Target, luciferin-binding protein-like from Lingula unguis: MDYPPLTGSEIWKRKIRTAFKGLDANDDGYITEEDFIIAAQRAAQYLGLTDEETEPMLNIRREVWKGMSSNSQTTKISEEEHIKITMSIFNESKFRLETYPRIVLTGFDVMDIDGDGRISKREFAAFFYGMNVPAEYSKDVFDVLDENKDGFISFEEYAQGHVEFWFGEDPNSKYNEFLGPLVQ

Starting minibinder: SALEGELFLIALEVRRFARDHGFEDDPEYRRQRDEFERHYRRGEYASDEELRRRIENFKRVLRRFEEEARR

Computed backbone of the complex, before any changes:
């Protein structure tokens, strides 16, 4: 089953607003390329990553920003613009089949510092720190993702939660708080 | 590639269905899951023909699971 095209349901918009709030570090109602970069750098700093280890995530974030700001020479994006642009990009076949899987894989690999194929609680908390979300919320999300309760998140567990959050429109999904409590 | 993205999405769809309906221990599903893991986790090369075969294998498994779940 393919995920159907996003319709912009209320639950999906709340998830996108939650992501926007995490990126809008200065709370001015806009996000910029710098916000995308800073979020990745904060997570990398928390984990003690080198610049070389961080670069794959930065490159993907630059690509995403370029896609969001293309042709308009936009230097900042409002929350309403972010919702519309995200829905448009996430409904593109090229994004779904080429860019998005790289985002998921790169994000997992960056968090999997010791390369053992799984994400620890500390590694997952760094993701929340980078998104400017209190790290204590990561405990509940971690427990949802850790299906076999072995204290780690596998790639498949991470990927499943990630795709359900970004492409799902089910108000009852257990993954709706993948980025912490939903804003209004 | 588009084929890798298609494999990614169908594999996760089948994984969700298997979990929700109790098919996690199915031998064919486990073989396909293990191939998926090697490809995405270890960077194992796969030609376009191989990717198409794996996509069809996941689709076949899903059709079988859907049929069994209706019984």
């Amino acid at each position: 089953m393919d995920y159907p095209p996003l319709t912009g349901s209320e639950i999906w918009k709340r998830k996108i607003r939650t992501a926007f709030k995490g990126l809008d570090a200065n709370d001015d109602g806009y996000i910029t390329e710098e916000d995308f970069i800073i979020a990745a750098q904060r997570a990398a700093q928390y984990l003690g990553l080198t610049d070389e280890e961080t670069e794959p995530m930065l490159n993907i974030r630059r690509e995403v920003w370029k896609g969001m700001s293309s042709n308009s020479q936009t230097t900042k994006i409002s929350e309403e613009e972010h919702i519309k642009i995200t829905m448009s990009i996430f409904n593109e076949s090229k994004f779904r089949l080429e860019t998005y899987p790289r985002i998921v894989l790169t994000g997992f690999d960056v968090m999997d510092i010791d390369g053992d194929g799984r994400i620890s609680k500390r590694e997952f908390a760094a993701f929340f720190y980078g998104m400017n979300v209190p790290a204590e919320y990561s405990k509940d999300v971690f427990d949802v993702l850790d299906e076999n309760k072995d204290g780690f998140i596998s790639f498949e567990e991470y990927a499943q939660g990630h795709v359900e959050f970004w492409f799902g429109e089910d108000p009852n999904s257990k993954y709706n708080e993948f980025l912490g409590p939903l804003v209004q | 590639s588009a084929l890798e993205g298609e494999l990614f999405l169908i594999a996760l769809e089948v994984r969700r269905f298997a979990r929700d309906h109790g098919f996690e221990d199915d031998p064919e599903y486990r073989r396909q899951r293990d191939e998926f893991e090697r490809h995405y986790r270890r960077g194992e090369y796969a030609s376009d023909e191989e990717l198409r075969r794996r996509i069809e294998n996941f689709k076949r498994v899903l059709r079988r699971f859907e049929e069994e779940a209706r019984r």

All structures here are predicted, and every outcome comes from a computed assessment of the interface rather than a measurement.

## Round 1: R41V

Problem: With R41V, is binding to the target tightened or loosened?

Solution: Tightened, the prediction suggests. On binder helix 2, Arg41 forms salt bridges with target Asp109 and Asp112 and rests against Phe108, Gly117 and Phe155. The small, nonpolar valine keeps only the last two contacts, while binder Leu12 gains a backbone hydrogen bond to target Gln160. The salt bridges therefore seem dispensable here, and R41V enters the working design.

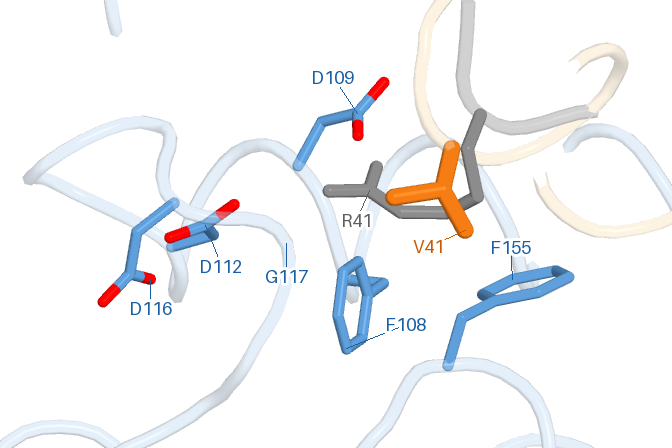
R41V near target Phe108, Asp109, Asp112 and Phe155, with the old side chain gray, the new one orange and target residues blue. Each close-up shows one of several predicted models, with close polar atoms joined by dashes; the text goes by what most predictions agree on, which may be fewer bonds.

## Round 2: F8I

Problem: If it carried F8I, would the binder hold the target more firmly?

Solution: No, it is predicted to hold less firmly. Phe8, on binder helix 1, nestles among target Tyr100, Pro101, Val104, Phe155, Ala159 and Val163. Isoleucine reaches only Phe155, and binder Leu12 loses contacts too. Although binder Leu9 and Glu13 gain some, the smaller, branched side chain probably underfills this hydrophobic pocket. Phe8 stays.

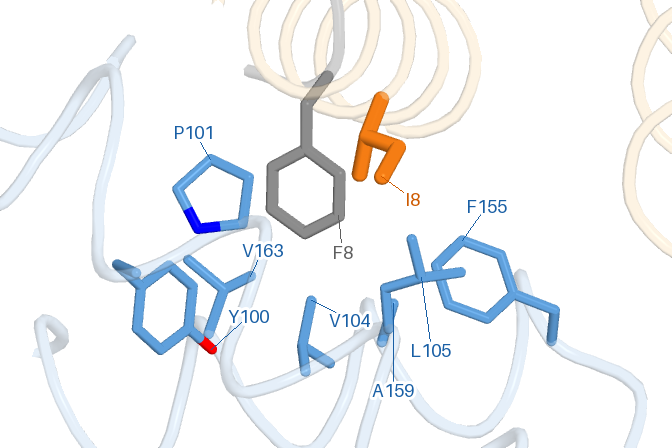
F8I among target Tyr100, Pro101, Val104, Phe155, Ala159 and Val163.

## Round 3: F8Y and L12H

Problem: Is the variant with F8Y and L12H a stronger or weaker binder than the working design?

Solution: Much weaker, as modelled. Binder Phe8 occupies the hydrophobic pocket, and Leu12, a turn along, meets target Ala159, Gln160 and Val163. The variant cannot be placed reliably on the target. Burying polar groups here may be costly, but either replacement could be responsible, and both are dropped.

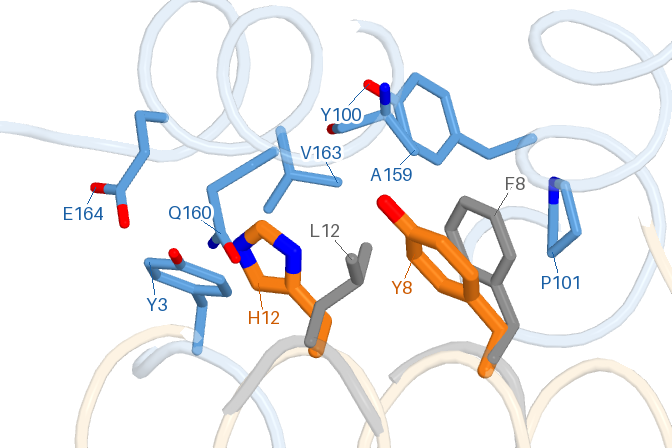
F8Y and L12H laid onto the earlier design's pose, near target Tyr100, Ala159, Gln160 and Val163.

## Round 4: Y40F

Problem: Does Y40F tighten or loosen binding?

Solution: Seemingly neither, in the prediction. Tyr40, on binder helix 2, lies against target Leu105 and Phe155. Phenylalanine lacks the hydroxyl and keeps only the Phe155 contact, suggesting that the hydroxyl adds little. The working design retains tyrosine.

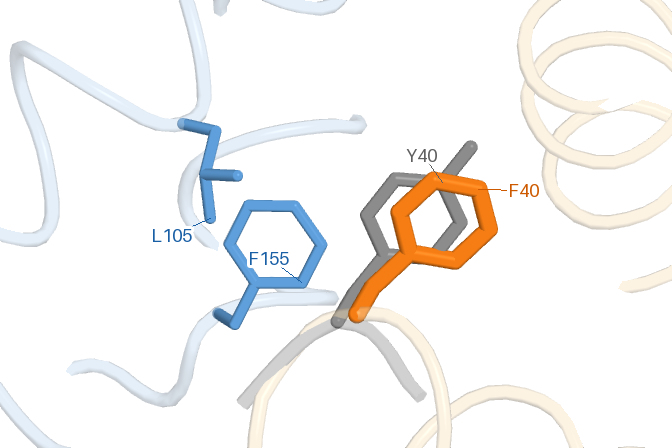
Y40F beside target Leu105 and Phe155.

## Round 5: R33D

Problem: Would R33D give the binder a firmer hold?

Solution: No, the predicted hold is far weaker. Arg33, on binder helix 2, only grazes target Glu156, yet the aspartate variant has no dependable bound arrangement. A negative charge might repel that glutamate, or aspartate might destabilize the helix. Arg33 remains.

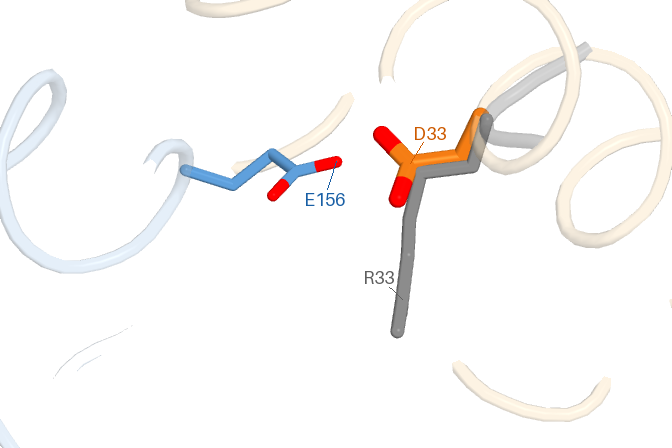
R33D superimposed on the earlier design's pose, beside target Glu156.

## Round 6: F36D and E37K

Problem: Do F36D and E37K together make a stronger or weaker binder?

Solution: A far weaker one is predicted. On binder helix 2, Phe36 leans on target Phe155 and Glu156, while Glu37 just brushes Glu156. The variant's placement is uncertain. Trading an aromatic ring for an acid beside a glutamate looks unfavorable, though the lysine's effect cannot be separated out. Neither is kept.

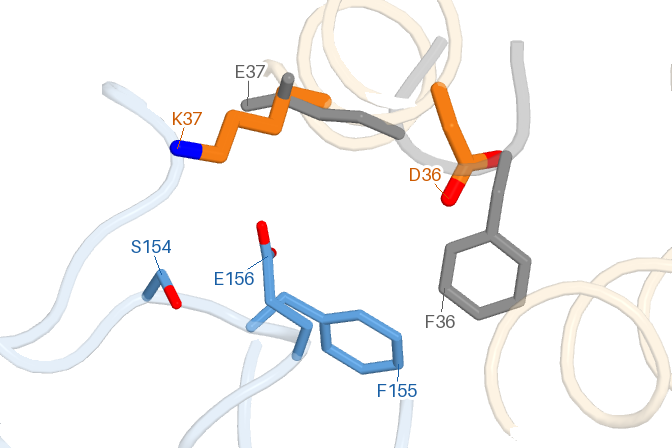
F36D and E37K near target Ser154, Phe155 and Glu156.

## Round 7: R15W and Y40F

Problem: With R15W and Y40F, is binding tightened or loosened?

Solution: Greatly loosened, as computed. Arg15, on binder helix 1, forms a salt bridge with target Glu147 and a hydrogen bond with Gln160. Tryptophan lies against target Glu156, Glu157 and Gln160 but makes neither bond, and new salt bridges elsewhere do not compensate. Binder Phe40 keeps target Leu105 and loses Phe155. Since Y40F alone changes little, R15W is the likely cause. Both are discarded.

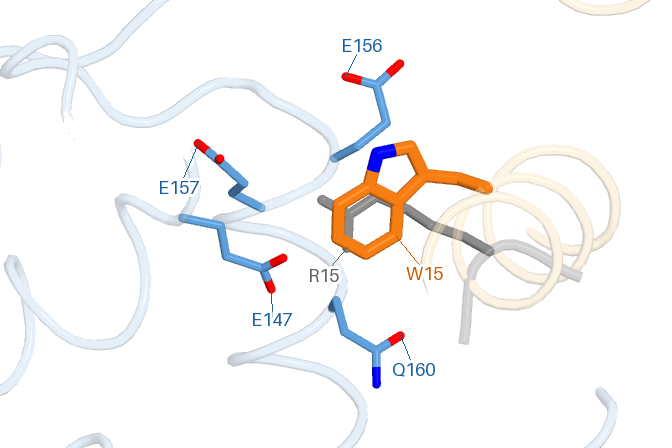
R15W facing target Glu147, Glu156, Glu157 and Gln160.

## Round 8: R15H

Problem: Given R15H, would the binder grip the target more firmly?

Solution: No, the expected grip is much looser. With histidine in place of binder Arg15, no convincing complex emerges. Being shorter and mostly uncharged, histidine probably cannot replace the salt bridge to target Glu147. The arginine stays.

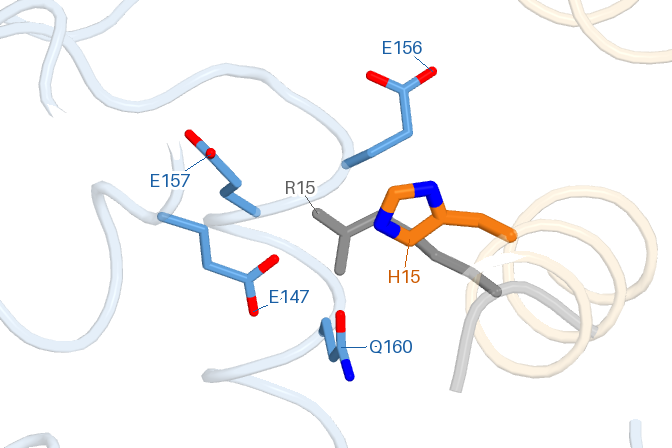
R15H with target Glu147, Glu156, Glu157 and Gln160.

## Round 9: E13A

Problem: Is the E13A variant stronger or weaker than the working design?

Solution: Stronger, by prediction. Glu13, on binder helix 1, touches target Met1 and hydrogen-bonds to its backbone, whereas alanine only skims target Tyr3. Binder Arg19 and Arg33 gain packing against target Glu147 and Glu156, respectively. Alanine may help by favoring the helix or by removing negative charge near an acidic surface. E13A is carried forward.

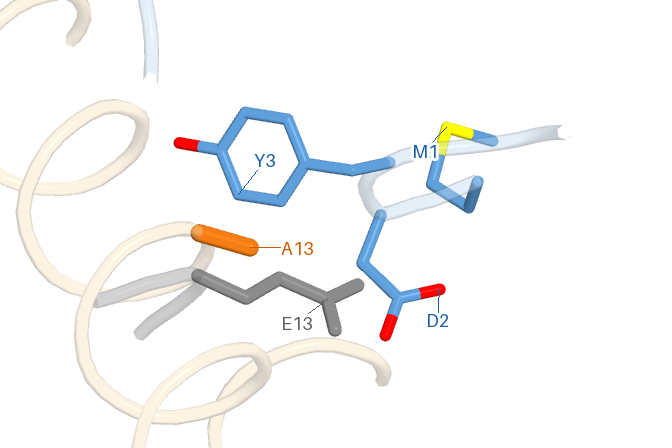
E13A beside target Met1, Asp2 and Tyr3.

## Round 10: A2R and G5F

Problem: Do A2R and G5F tighten or loosen binding?

Solution: They loosen predicted binding sharply. Early in binder helix 1, Ala2 touches target Leu97, and Gly5 shares a backbone-to-backbone hydrogen bond with it. The variant finds no clear docking position. Such a close approach may leave no room for bulky side chains, though neither replacement is tested alone. Both are left out.

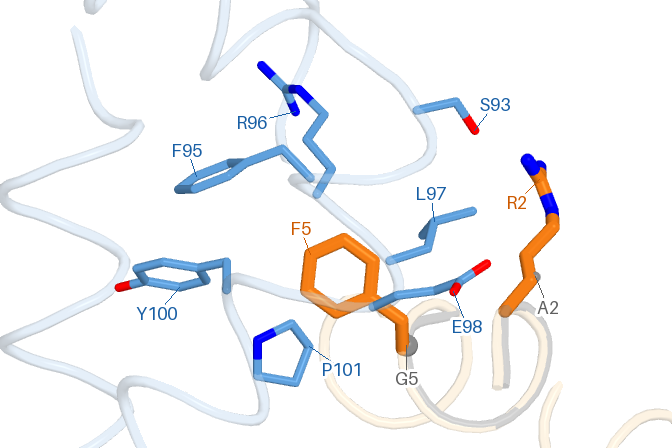
A2R and G5F overlaid on the earlier design's pose, near target Arg96, Leu97, Glu98 and Pro101.

## Round 11: R15F

Problem: Would the binder hold on more firmly with R15F?

Solution: No, far less firmly, as modelled. Phenylalanine cannot reproduce binder Arg15's polar bonds to target Glu147 and Gln160, and the complex becomes uncertain. Together with tryptophan and histidine, this suggests that the acidic patch needs a long, positive side chain. Arg15 is retained.

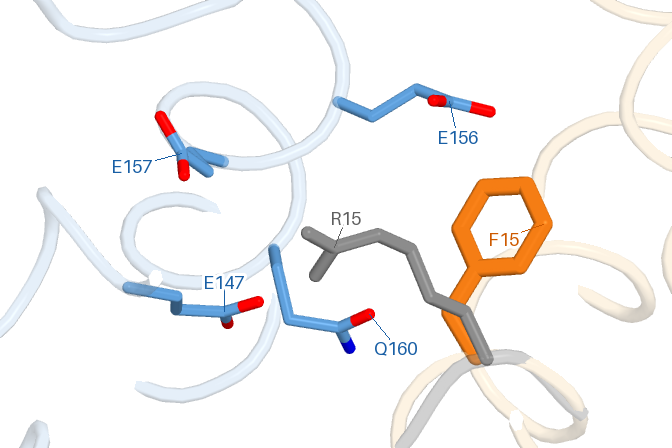
R15F laid onto the earlier design's pose, facing target Glu147, Glu156, Glu157 and Gln160.

## Round 12: R16I

Problem: Does R16I make a stronger or weaker binder?

Solution: Much weaker, according to the prediction. Arg16, on binder helix 1, lies against target Glu164 and forms a salt bridge with it. The isoleucine variant cannot be positioned with confidence, plausibly because a short, nonpolar side chain leaves that acid unpaired. Arg16 stays.

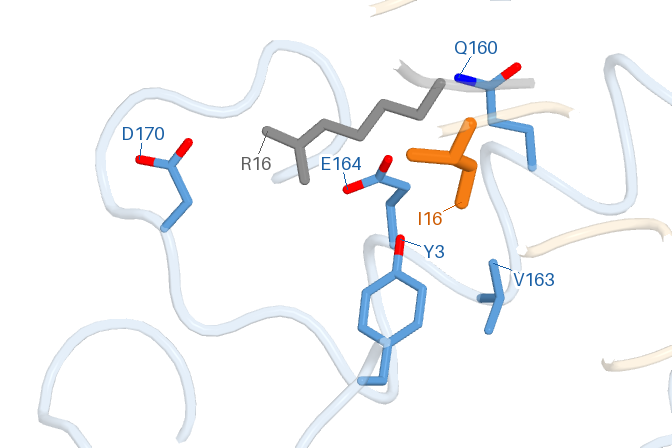
R16I near target Tyr3, Gln160 and Glu164.

## Round 13: R19Q

Problem: With R19Q, is binding tightened or loosened?

Solution: Neither, by the look of the prediction. Arg19, on binder helix 1, pairs with target Glu147 and hydrogen-bonds to Tyr175, but sits near the positive Lys174. Glutamine makes just a hydrogen bond to Glu147, so lost attraction and relieved repulsion may roughly cancel. The working design keeps Arg19.

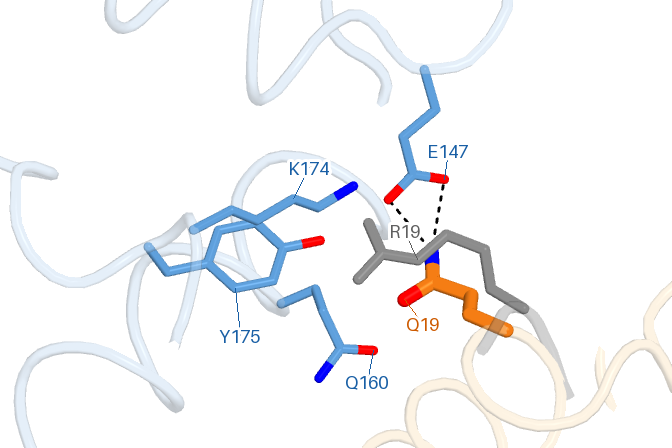
R19Q among target Glu147, Lys174 and Tyr175.

## Round 14: L9F and L62E

Problem: If it carried L9F and L62E, would the binder hold more firmly?

Solution: Yes, a firmer hold is predicted. On binder helix 1, Leu9 meets only target Tyr3, whereas phenylalanine also reaches Arg96, Tyr100, Val163 and Phe167. Binder Phe8 gains contact with Val163 too. Position 62, on binder helix 3, hardly meets target Met1 before or after. Filling an aromatic pocket is a plausible explanation, although L9F is not isolated. Both replacements join the working design.

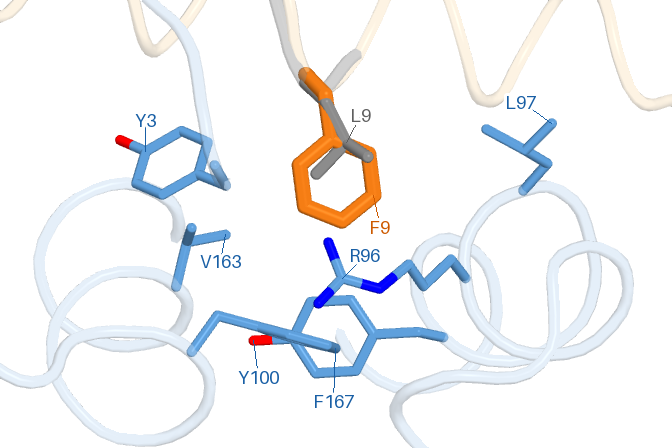
L9F among target Tyr3, Arg96, Tyr100, Val163 and Phe167.

## Round 15: R33P

Problem: Is the R33P variant a stronger or weaker binder?

Solution: Weaker, as computed. Binder Arg33's faint contact with target Glu156 disappears, and binder Glu6 loses touch with target Leu97. Proline lacks a backbone amide hydrogen and may disturb helix 2, though losing the positive charge could also matter. It is not adopted.

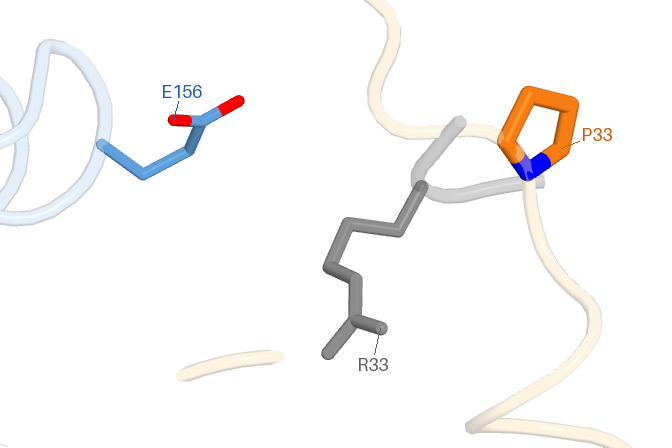
R33P beside target Glu156.

## Round 16: F9A and E62S

Problem: Is binding tightened or loosened by F9A and E62S?

Solution: Greatly loosened, in the prediction. Binder Ala9 vacates the aromatic pocket and merely brushes target Asp2, while Ser62 makes no lasting contact. The binder shifts, losing packing against target Leu97 and the backbone hydrogen bond to Gln160. This fits an anchoring role for Phe9, although position 62 again changes alongside it. Neither replacement is kept.

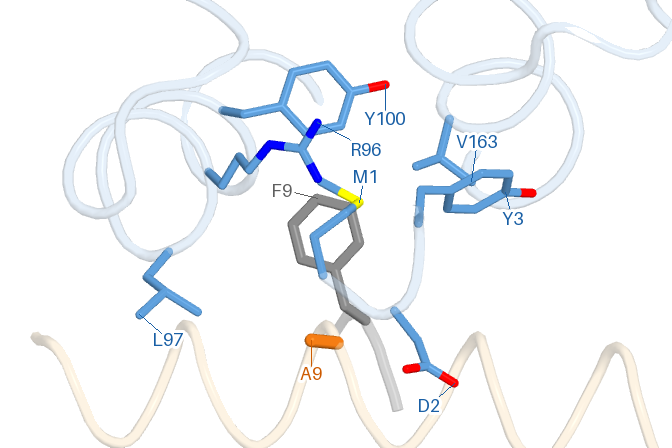
F9A near target Asp2, Tyr3, Arg96, Tyr100 and Val163.

## Round 17: S1V and R33V

Problem: Would S1V and R33V give a firmer hold on the target?

Solution: No, a looser one is expected. At the binder's tip, Ser1 grazes target Leu97 and Glu98, and valine settles against Glu98. Binder Val33, like the arginine, scarcely reaches target Glu156. These contacts do not explain the decline, and the working design is unchanged.

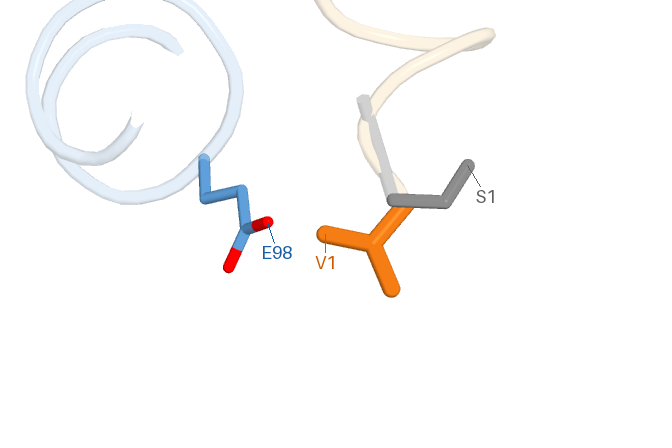
S1V beside target Glu98.

## Round 18: L12F and V41R

Problem: Is the variant with L12F and V41R stronger or weaker than the working design?

Solution: Stronger, as modelled. Binder Phe12 keeps leucine's contacts with target Ala159 and Gln160 but trades Val163 for Glu156. Where Val41 meets only target Phe155, the restored arginine adds Leu105, Phe108 and salt bridges to Asp109 and Asp112. Nearby, binder Glu37 and Tyr40 gain packing while Phe8 and Phe36 lose some. Since valine is favored in round 1, arginine's value may depend on its surroundings, or Phe12 may supply the gain. Both replacements are kept.

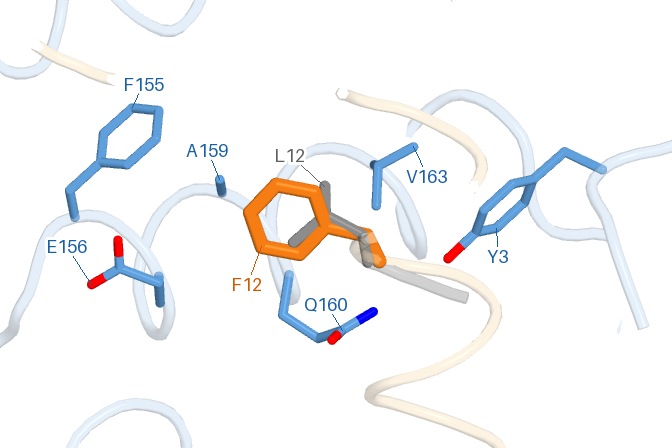
L12F near target Glu156, Ala159, Gln160 and Val163.

## What the target wants

The best design comes from round 18. It differs from the start by L9F, L12F, E13A and L62E, and is predicted to bind far better, with a confidently modelled interface.

Final sequence: SALEGELFFIAFAVRRFARDHGFEDDPEYRRQRDEFERHYRRGEYASDEELRRRIENFKRVERRFEEEARR

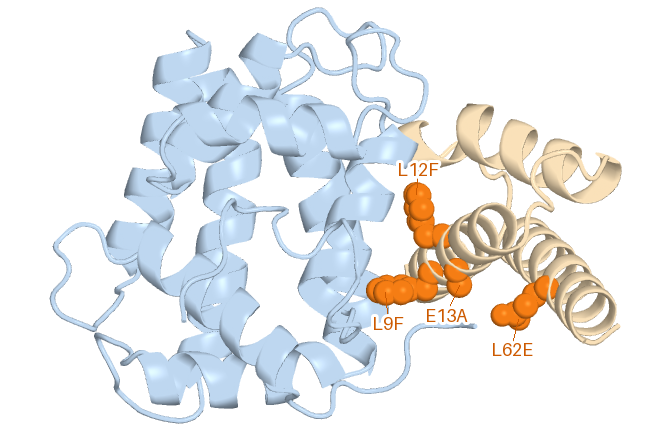
The whole final complex, with the target pale blue, the binder pale orange and side chains that differ from the start as orange spheres.

The predictions favor a binder whose first helix presents large hydrophobic side chains followed by arginines. Phe8 fills the pocket around target Tyr100, Val104 and Ala159. Phe9 reaches target Tyr3 and Phe167, and Phe12 rests on Ala159 and Gln160, though each arrives with a second replacement. Binder Arg15 and Arg16 pair with target Glu147 and Glu164, and alanine is preferred to glutamate at position 13.

The binder's edges appear more tolerant: position 19 accepts glutamine, position 40 takes tyrosine or phenylalanine, and both valine and arginine at position 41 appear in improved designs.

The predictions disfavor shrinking binder Phe8, removing the charge at 15 or 16, and putting aspartate or proline at 33, despite its slight contact. Paired replacements also caution, less directly, against polar groups at 8 and 12, alanine at 9, an acid at 36, and bulk at 2 and 5, where the binder runs close to target Leu97.